The binder covered a surface of [ribosomal protein bS18]-alanine N-acetyltransferase, from Lachnospiraceae, formed mostly by strands and neighboring loops, where aromatic and small hydrophobic side chains lay among several acidic ones. The binder itself was a minibinder of 92 residues. All structures and outcomes here were computed, not measured, and may not reflect real binding.

Target sequence: MVISRMKTEDVTDAARIEEKIFSTPWSEQSFLEALEQEYTVFFAAKKKEHCVGYIGAYFAADEAEITNVAVEMEYRRRHIAEALVAEMQKEAAGRGTHSIFLEVRCSNTGAIALYQKMGFSICGTRRGFYEKPKEDAYVMVYTPEISTTTGED

Starting binder sequence: SGKLSDAALERLIKVLYKYFEEEAKDDGLAALFFARFKKRLEDYPNFSESNKQFLGYLYLRRADKNHPLVKKFLADLSPEDYNAIKTKIQPR

Computed backbone of the complex, before any changes:
């Protein structure tokens, strides 16, 4: 399993995964356009040249917002999502990002637990944020640590 | 094109400031976002065009699209301006 910057060759697999997971999925063209933008960062998790998961985020000044975290179902529970989030946290730290925000369906207890394990905490709720089905979102935030590599207890 | 017109972007920044200033009075998440927005605006004149555009996208995504100020802003956009931001502000 290799995690690297998403390339145009990964977009077909990413769009296929996106359609299976999200109610308002990006198209291949949307991924291609995003990859061209200075303010976006995407990483792909690849097995034998096939993208089996990805993470995307937008960066503006010293803030970031994760927009996609997805892993193909048969590859789940192998710590791939954790590795993708960790890679984005490393990228944010390298950019001097103060905060990473994300939204997650309130019912997605697995993703919430993963983000909490990775140091995100719930900082608010957005009522009716999601559709198909309509659902509230938790807003979660992570603040990268500065100048230290030691783990916290 | 894939960006807001200069006029629409200028209007968006003003609408977002008013929106977050009002919402911050009684909403902790809005207060957090307003504080960060204000800090970014201190340096906004020095932003590249791309970064100015994306600051607008980011905070519009964070705003309540059903709020009257935000609804009016979106309703007043030209089709070209709306299409430039549509996918950037939609939840997944």
């Amino acid at each position: 399993m290799v995690i690297s910057r998403m390339k145009t060759e990964d977009v077909t697999d990413a769009a296929r995964i996106e359609e299976k997971i999200f109610s308002t999925p990006w198209s291949e063209q949307s991924f291609l356009e995003a990859l061209e933008q200075e303010y976006t960062v995407f990483f792909a998790a690849k097995k034998k040249e096939h993208c089996v998961g990805y993470i995307g985020a937008y960066f503006a000044a010293d803030e970031a917002e994760i927009t996609n975290v997805a892993v193909e179902m048969e590859y789940r529970r192998r710590h791939i999502a954790e590795a993708l989030v960790a890679e984005m946290q490393k990228e944010a730290a390298g950019r001097g990002t103060h905060s990473i925000f994300l939204e997650v369906r309130c019912s997605n207890t697995g993703a919430i637990a993963l983000y909490q394990k990775m140091g995100f905490s719930i900082c608010g709720t957005r009522r009716g944020f999601y559709e198909k089905p309509k659902e509230d979102a938790y807003v979660m935030v992570y603040t990268p640590e500065i100048s230290t590599t030691t783990g916290e207890d | 094109s894939g960006k807001l017109s200069d006029a629409a972007l200028e209007r968006l920044i003003k609408v977002l400031y008013k929106y977050f200033e009002e919402e911050a009075k009684d909403d902790g998440l809005a207060a957090l976002f307003f504080a960060r927005f204000k800090k970014r605006l201190e340096d906004y004149p020095n932003f590249s065009e791309s970064n100015k555009q994306f600051l607008g996208y980011l905070y519009l995504r964070r705003a309540d699209k059903n709020h009257p100020l935000v609804k009016k802003f979106l309703a007043d956009l030209s089709p070209e301006d709306y299409n430039a931001i549509k996918t950037k502000i939609q939840p997944r």

At the start, the binder's second helix rested on target F101, its third helix ran across target Y39 and Y58 to E65, and its tail reached target E18, F22 and W26. Each variant was made from, and compared with, the working design, meaning the best one up to that point.

## Variant 1: position 90

Q was swapped to E at position 90, in the tail, where the glutamine had rested against target T24. The swap was predicted to leave binding unchanged. The glutamate found no steady partner, suggesting that the contact mattered little.

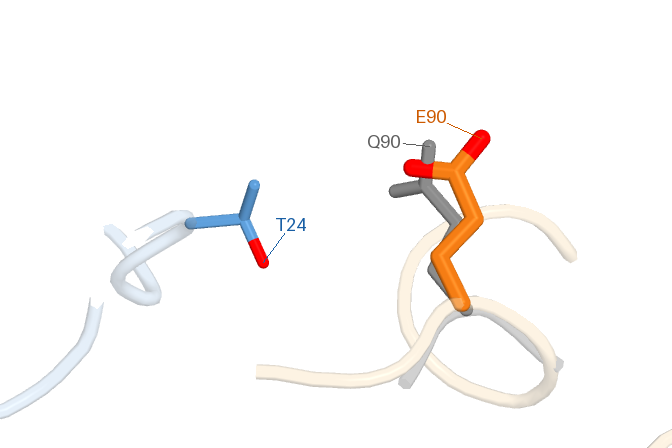
Q to E at position 90 near target T24, with the old side chain gray, the new one orange and the target blue. Throughout, dashed lines are the polar contacts of just the one model drawn; the description keeps to bonds found in a majority of the models.

## Variant 2: position 63

A to S at position 63 altered a loop residue whose backbone hydrogen-bonded to target R126. It yielded a binder modelled as equivalent to the working design. The backbone bond persisted, and binder K65 moved away from the like-charged target R126 without evident benefit.

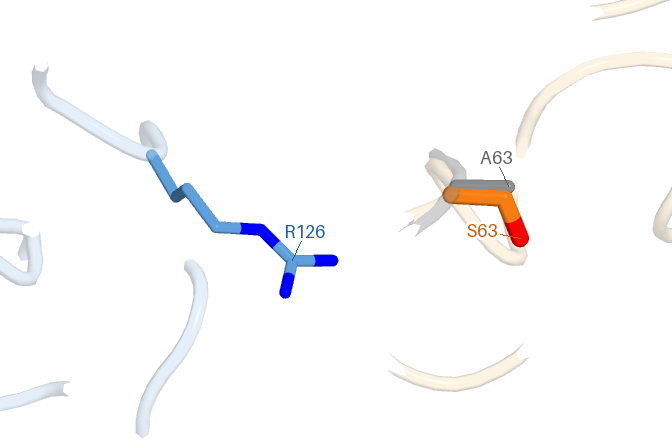
A to S at position 63, with target R126.

## Variant 3: position 54

F to G at position 54 removed a third-helix ring that had lain against target Y39, Y58, F59 and A60. The computed effect on binding was strongly positive, and this became the working design.

The glycine only grazed the target, but binder F47 now touched target A61, binder N51 hydrogen-bonded to that residue's backbone, and binder R61 met target Y58. Glycine usually destabilizes helices, so the gain suggests that the ring had kept its neighbors from settling onto the surface.

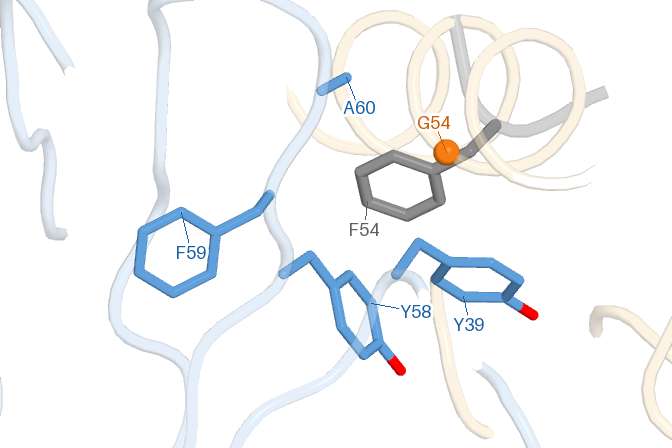
F to G at position 54, with target Y39, Y58, F59 and A60.

## Variant 4: position 92

R to K at position 92 changed the last residue, which had formed a salt bridge with target E18, touched target F22 and W26, and hydrogen-bonded to target N68 and the T67 backbone. The variant was no different from the working design in predicted binding. Lysine kept the salt bridge and packing but lost both hydrogen bonds, which therefore seemed dispensable.

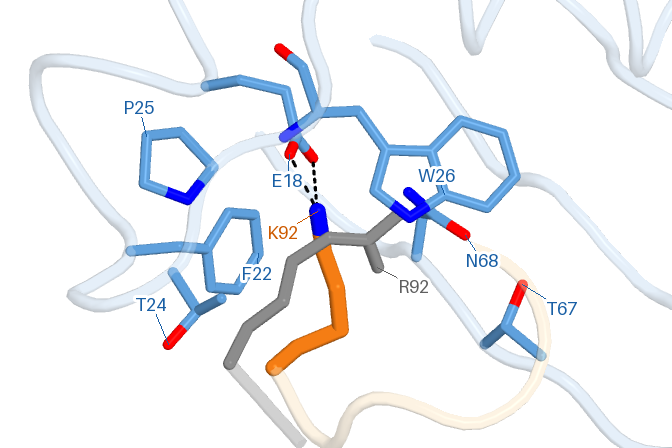
R to K at position 92, with target residues including E18, F22, W26 and N68.

## Variant 5: positions 50 and 92

S to A at position 50 accompanied R to Q at position 92. The serine, in the third helix, had touched target E38 and hydrogen-bonded to the target Y39 backbone, while the arginine had paired with target E18. The swaps seemed to leave modelled affinity where it was.

Alanine still touched target E38, without the hydrogen bond. Glutamine hydrogen-bonded to target E18 and stayed against target F22 and W26, so a positive charge appeared unnecessary there.

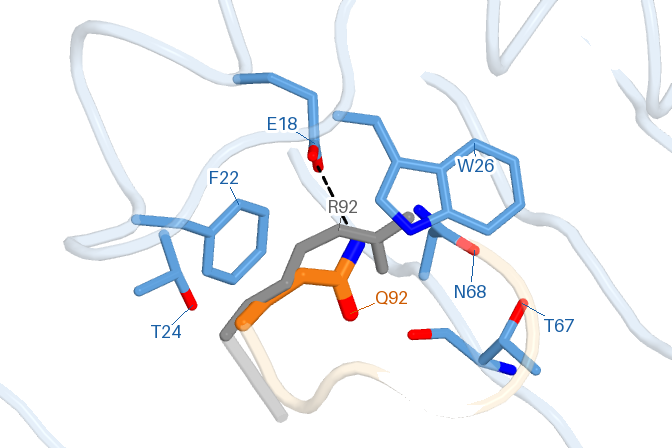
R to Q at position 92, with target residues including E18, F22 and W26.

## Variant 6: position 51

N to F at position 51 replaced the third-helix amide that bonded to the backbone of target A61. The predicted effect on binding was detrimental. The ring lay against target A60 and A61, while binder F47 and K88 lost contacts with target A61 and Y39, respectively. Hydrophobic contact probably could not make up for the lost hydrogen bond.

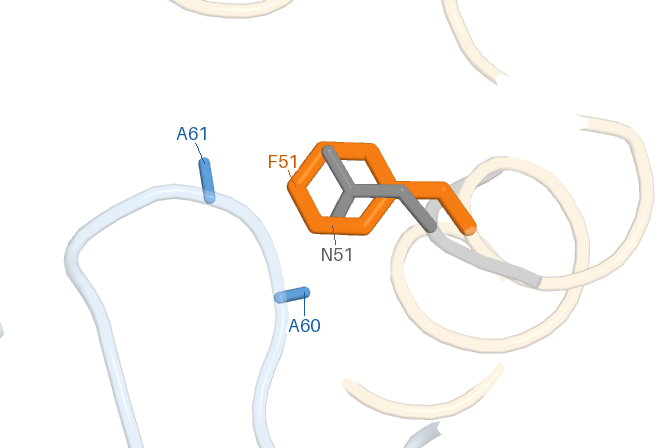
N to F at position 51, with target A60 and A61.

## Variant 7: positions 50 and 92

S to R at position 50 and R to H at position 92 replaced the serine beside target E38 and Y39 and the arginine paired with target E18. Together they weakened computed binding.

Binder R50 formed a salt bridge with target E38, but the bonds from binder positions 50 and 51 to the target backbone disappeared. Histidine kept much of the tail's network, with a hydrogen bond to target E18 replacing the salt bridge. Bulk at position 50 may have unseated the helix, although neither swap was tested alone.

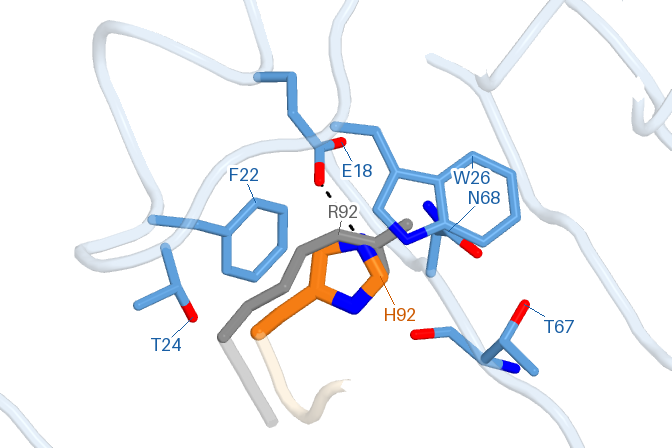
R to H at position 92, with target residues including E18, W26, T67 and N68.

## Variant 8: position 87

T to S at position 87 removed a methyl group from a fifth-helix residue lying against target W26. The resulting binder was expected to match the working design. The serine's backbone hydrogen-bonded to the same tryptophan, and the methyl apparently contributed little.

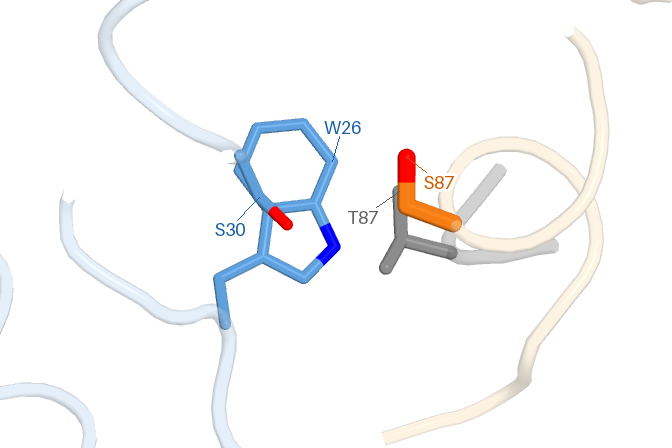
T to S at position 87, with target W26 and S30.

## Variant 9: position 57

Y to V at position 57 replaced a third-helix ring that had leaned on target Y39. The effect on predicted binding was positive, and the swap was carried forward.

Valine touched both Y39 and Y58 of the target. The backbones of binder G2 and T87 gained hydrogen bonds to target Q37 and W26, respectively, though binder L58 left target E65. As at position 54, a smaller residue probably allowed a closer fit.

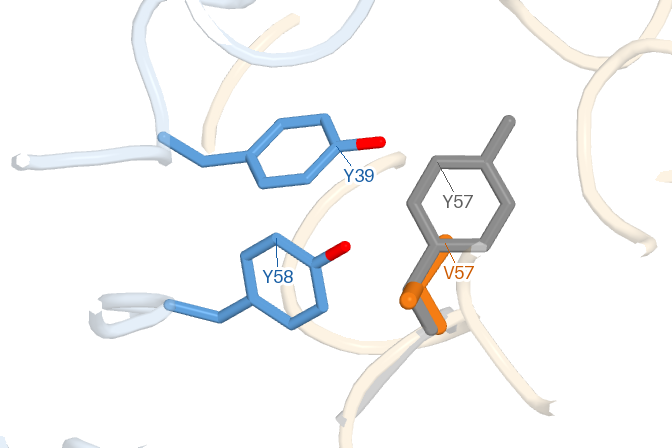
Y to V at position 57, with target Y39 and Y58.

## Variant 10: position 51

N to L at position 51 exchanged the amide bonded to target A61 for a similarly sized hydrophobic group. The variant was modelled as a weaker binder than the working design. Leucine touched target A60, but the hydrogen bond vanished, as did those from binder G2 and S50. Taken with the phenylalanine result, this pointed to a need for the polar bond, beyond any limit on size.

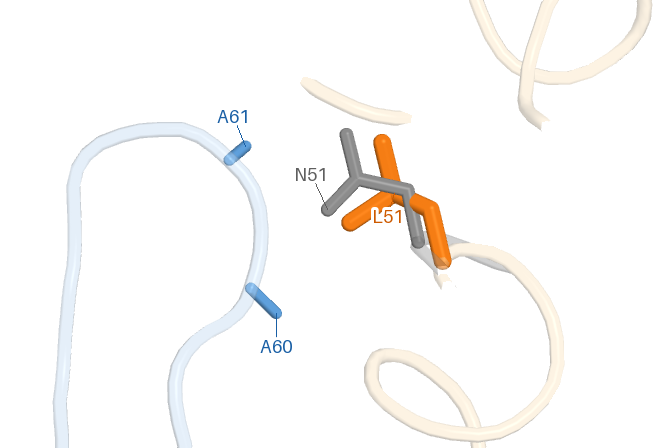
N to L at position 51, with target A60 and A61.

## Variant 11: positions 29 and 58

L to M at position 29 came with L to Y at position 58. The first leucine, in the second helix, had touched target G124 and V139, and the other, in the third, target E63 and A64. The pair left computed affinity far lower.

Methionine shifted to target C123. Tyrosine spread over target A60 and E63 to E65, hydrogen-bonding to E63, while binder G2, F47 and S50 lost contacts. The ring may have propped the helix away, but the methionine could also have been responsible.

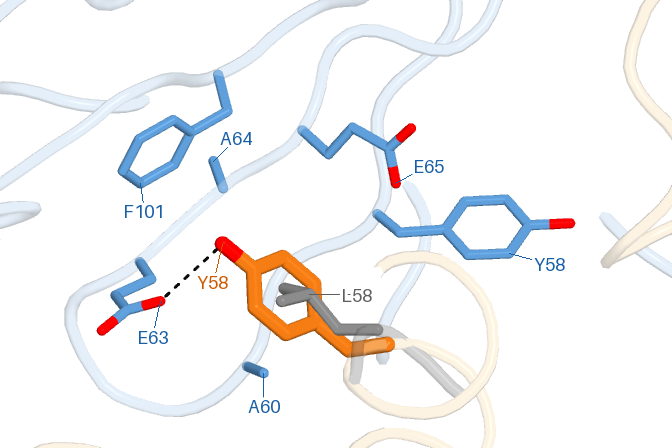
L to Y at position 58, with target residues including A60, E63, A64 and E65.

## Variant 12: position 59

Y to K at position 59 replaced a third-helix tyrosine that both lay against and hydrogen-bonded to target E63. The modelled effect on binding was unfavorable, although lysine formed a salt bridge with that glutamate. A flexible charge, costly to strip of water, was probably a poor substitute for the ring and its hydroxyl.

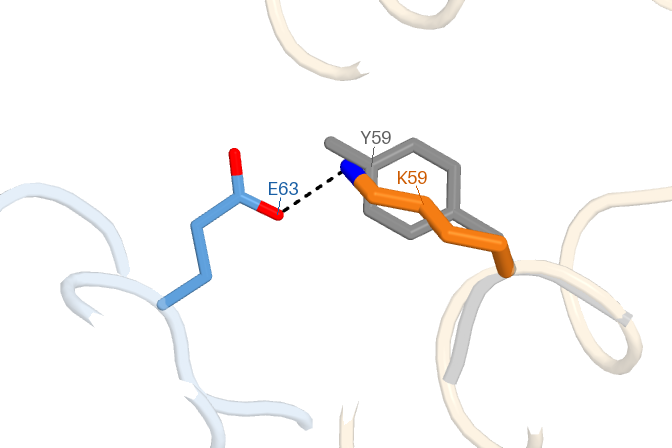
Y to K at position 59, with target E63.

## Variant 13: position 90

Q to A at position 90 shortened the tail residue resting on target T24. This left predicted binding essentially unchanged. Like glutamate earlier, alanine made no lasting contact, again implying a minor role for this side chain.

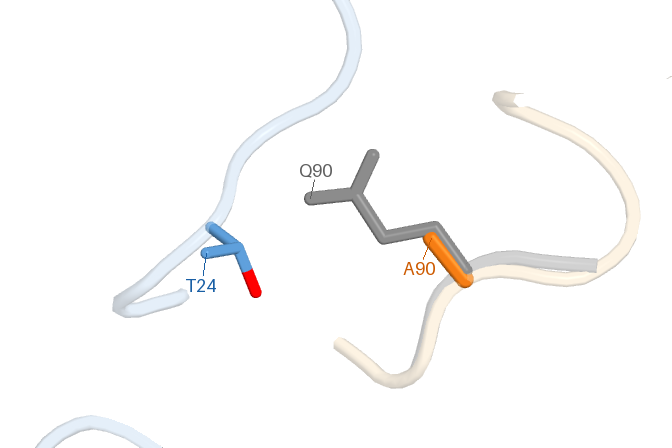
Q to A at position 90, with target T24.

## Variant 14: positions 58 and 61

L to I at position 58 was combined with R to Y at position 61, both in the third helix. The leucine had touched target E63 and A64, while the arginine had touched target Y58 and T67 and formed salt bridges with target E65 and E103. The pair yielded a binder predicted to be tighter, which became the working design.

Isoleucine reached target Y58, F59, A60, E63 and E65. Tyrosine lay against target E65, T67 and F129 and kept the backbone hydrogen bond to target R126. Broader packing plausibly outweighed the lost salt bridges, though neither swap could be credited alone.

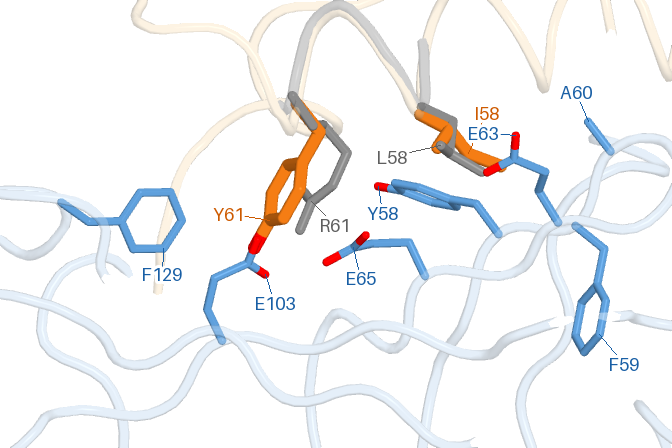
L to I at position 58 and R to Y at position 61, with target residues including Y58, E65, E103 and F129.

## Variant 15: position 55

L to M at position 55 changed a third-helix residue that only brushed target A60. The computed effect on binding was neutral. Methionine remained just as peripheral, and contacts lost by binder N51, Q90 and R92 carried no apparent cost.

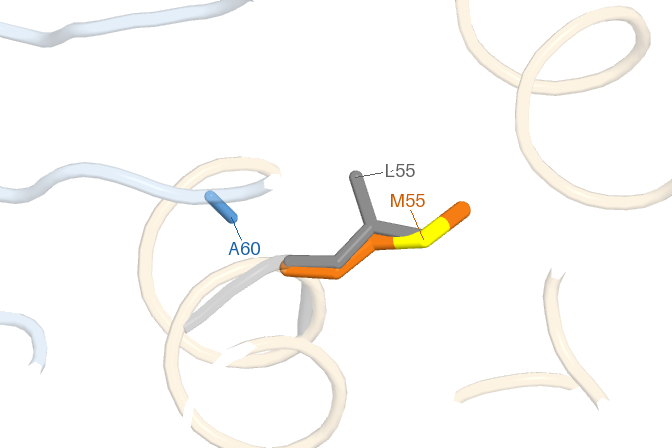
L to M at position 55, with target A60.

## Variant 16: position 3

K to E at position 3 reversed the charge of a loop residue in glancing contact with target Q37. The variant was expected to bind about as well as the working design. Glutamate likewise stayed at the fringe, which probably explained the tolerance, although binder G2 and R92 each lost a hydrogen bond.

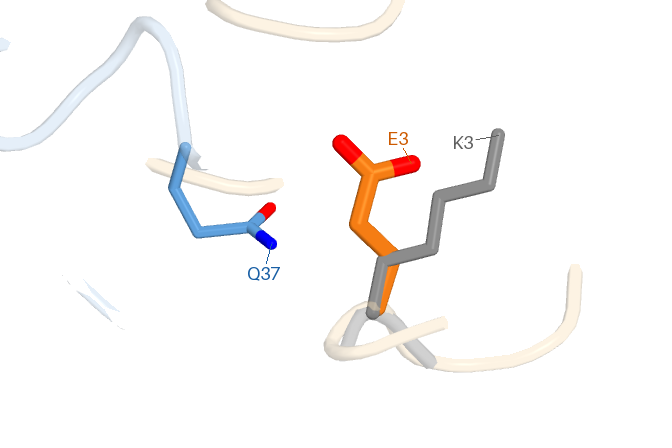
K to E at position 3, with target Q37.

## The resulting design

The best design was variant 14, which carried G54, V57, I58 and Y61. It was predicted to bind far better than the start, with a confidently modelled interface.

Final binder sequence: SGKLSDAALERLIKVLYKYFEEEAKDDGLAALFFARFKKRLEDYPNFSESNKQGLGVIYLYRADKNHPLVKKFLADLSPEDYNAIKTKIQPR

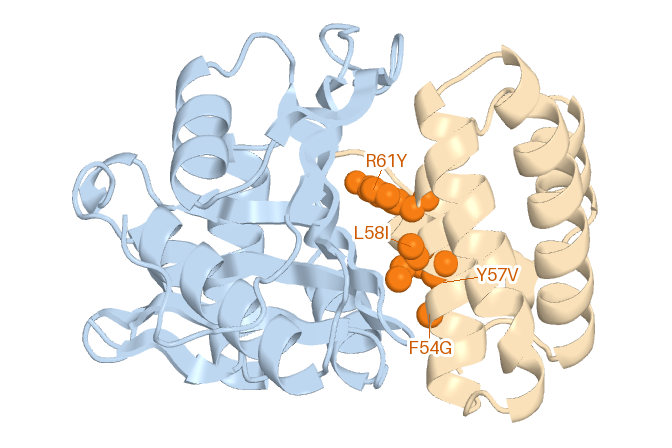
The whole final complex, with the target pale blue, the binder pale orange and side chains differing from the start as orange spheres.

## What the predictions favored

The predictions favored a third helix seated closely against target Y39 and Y58 to E65. On the binder, that meant glycine at position 54, a compact hydrophobic residue at 57, an asparagine at 51 to bond the target backbone, and tyrosine at 59 against target E63. Isoleucine at 58 and tyrosine at 61 were favored as a pair. Around this core, binder L32 and F33 covered target F101, and binder R36, R40 and R62 met the acidic patch of target D62, E63 and E65, although these binder positions were never varied. Binder positions 3, 55, 63, 87 and 90 tolerated the swaps tried, and 92 accepted lysine or, alongside alanine at 50, glutamine.

The predictions argued against aromatic rings at binder positions 54 and 57, hydrophobic residues at 51, lysine at 59, and the binder combinations M29 with Y58 and R50 with H92. Despite the acidic surface, a new salt bridge did not ensure better predicted binding, and close fit appeared to matter more.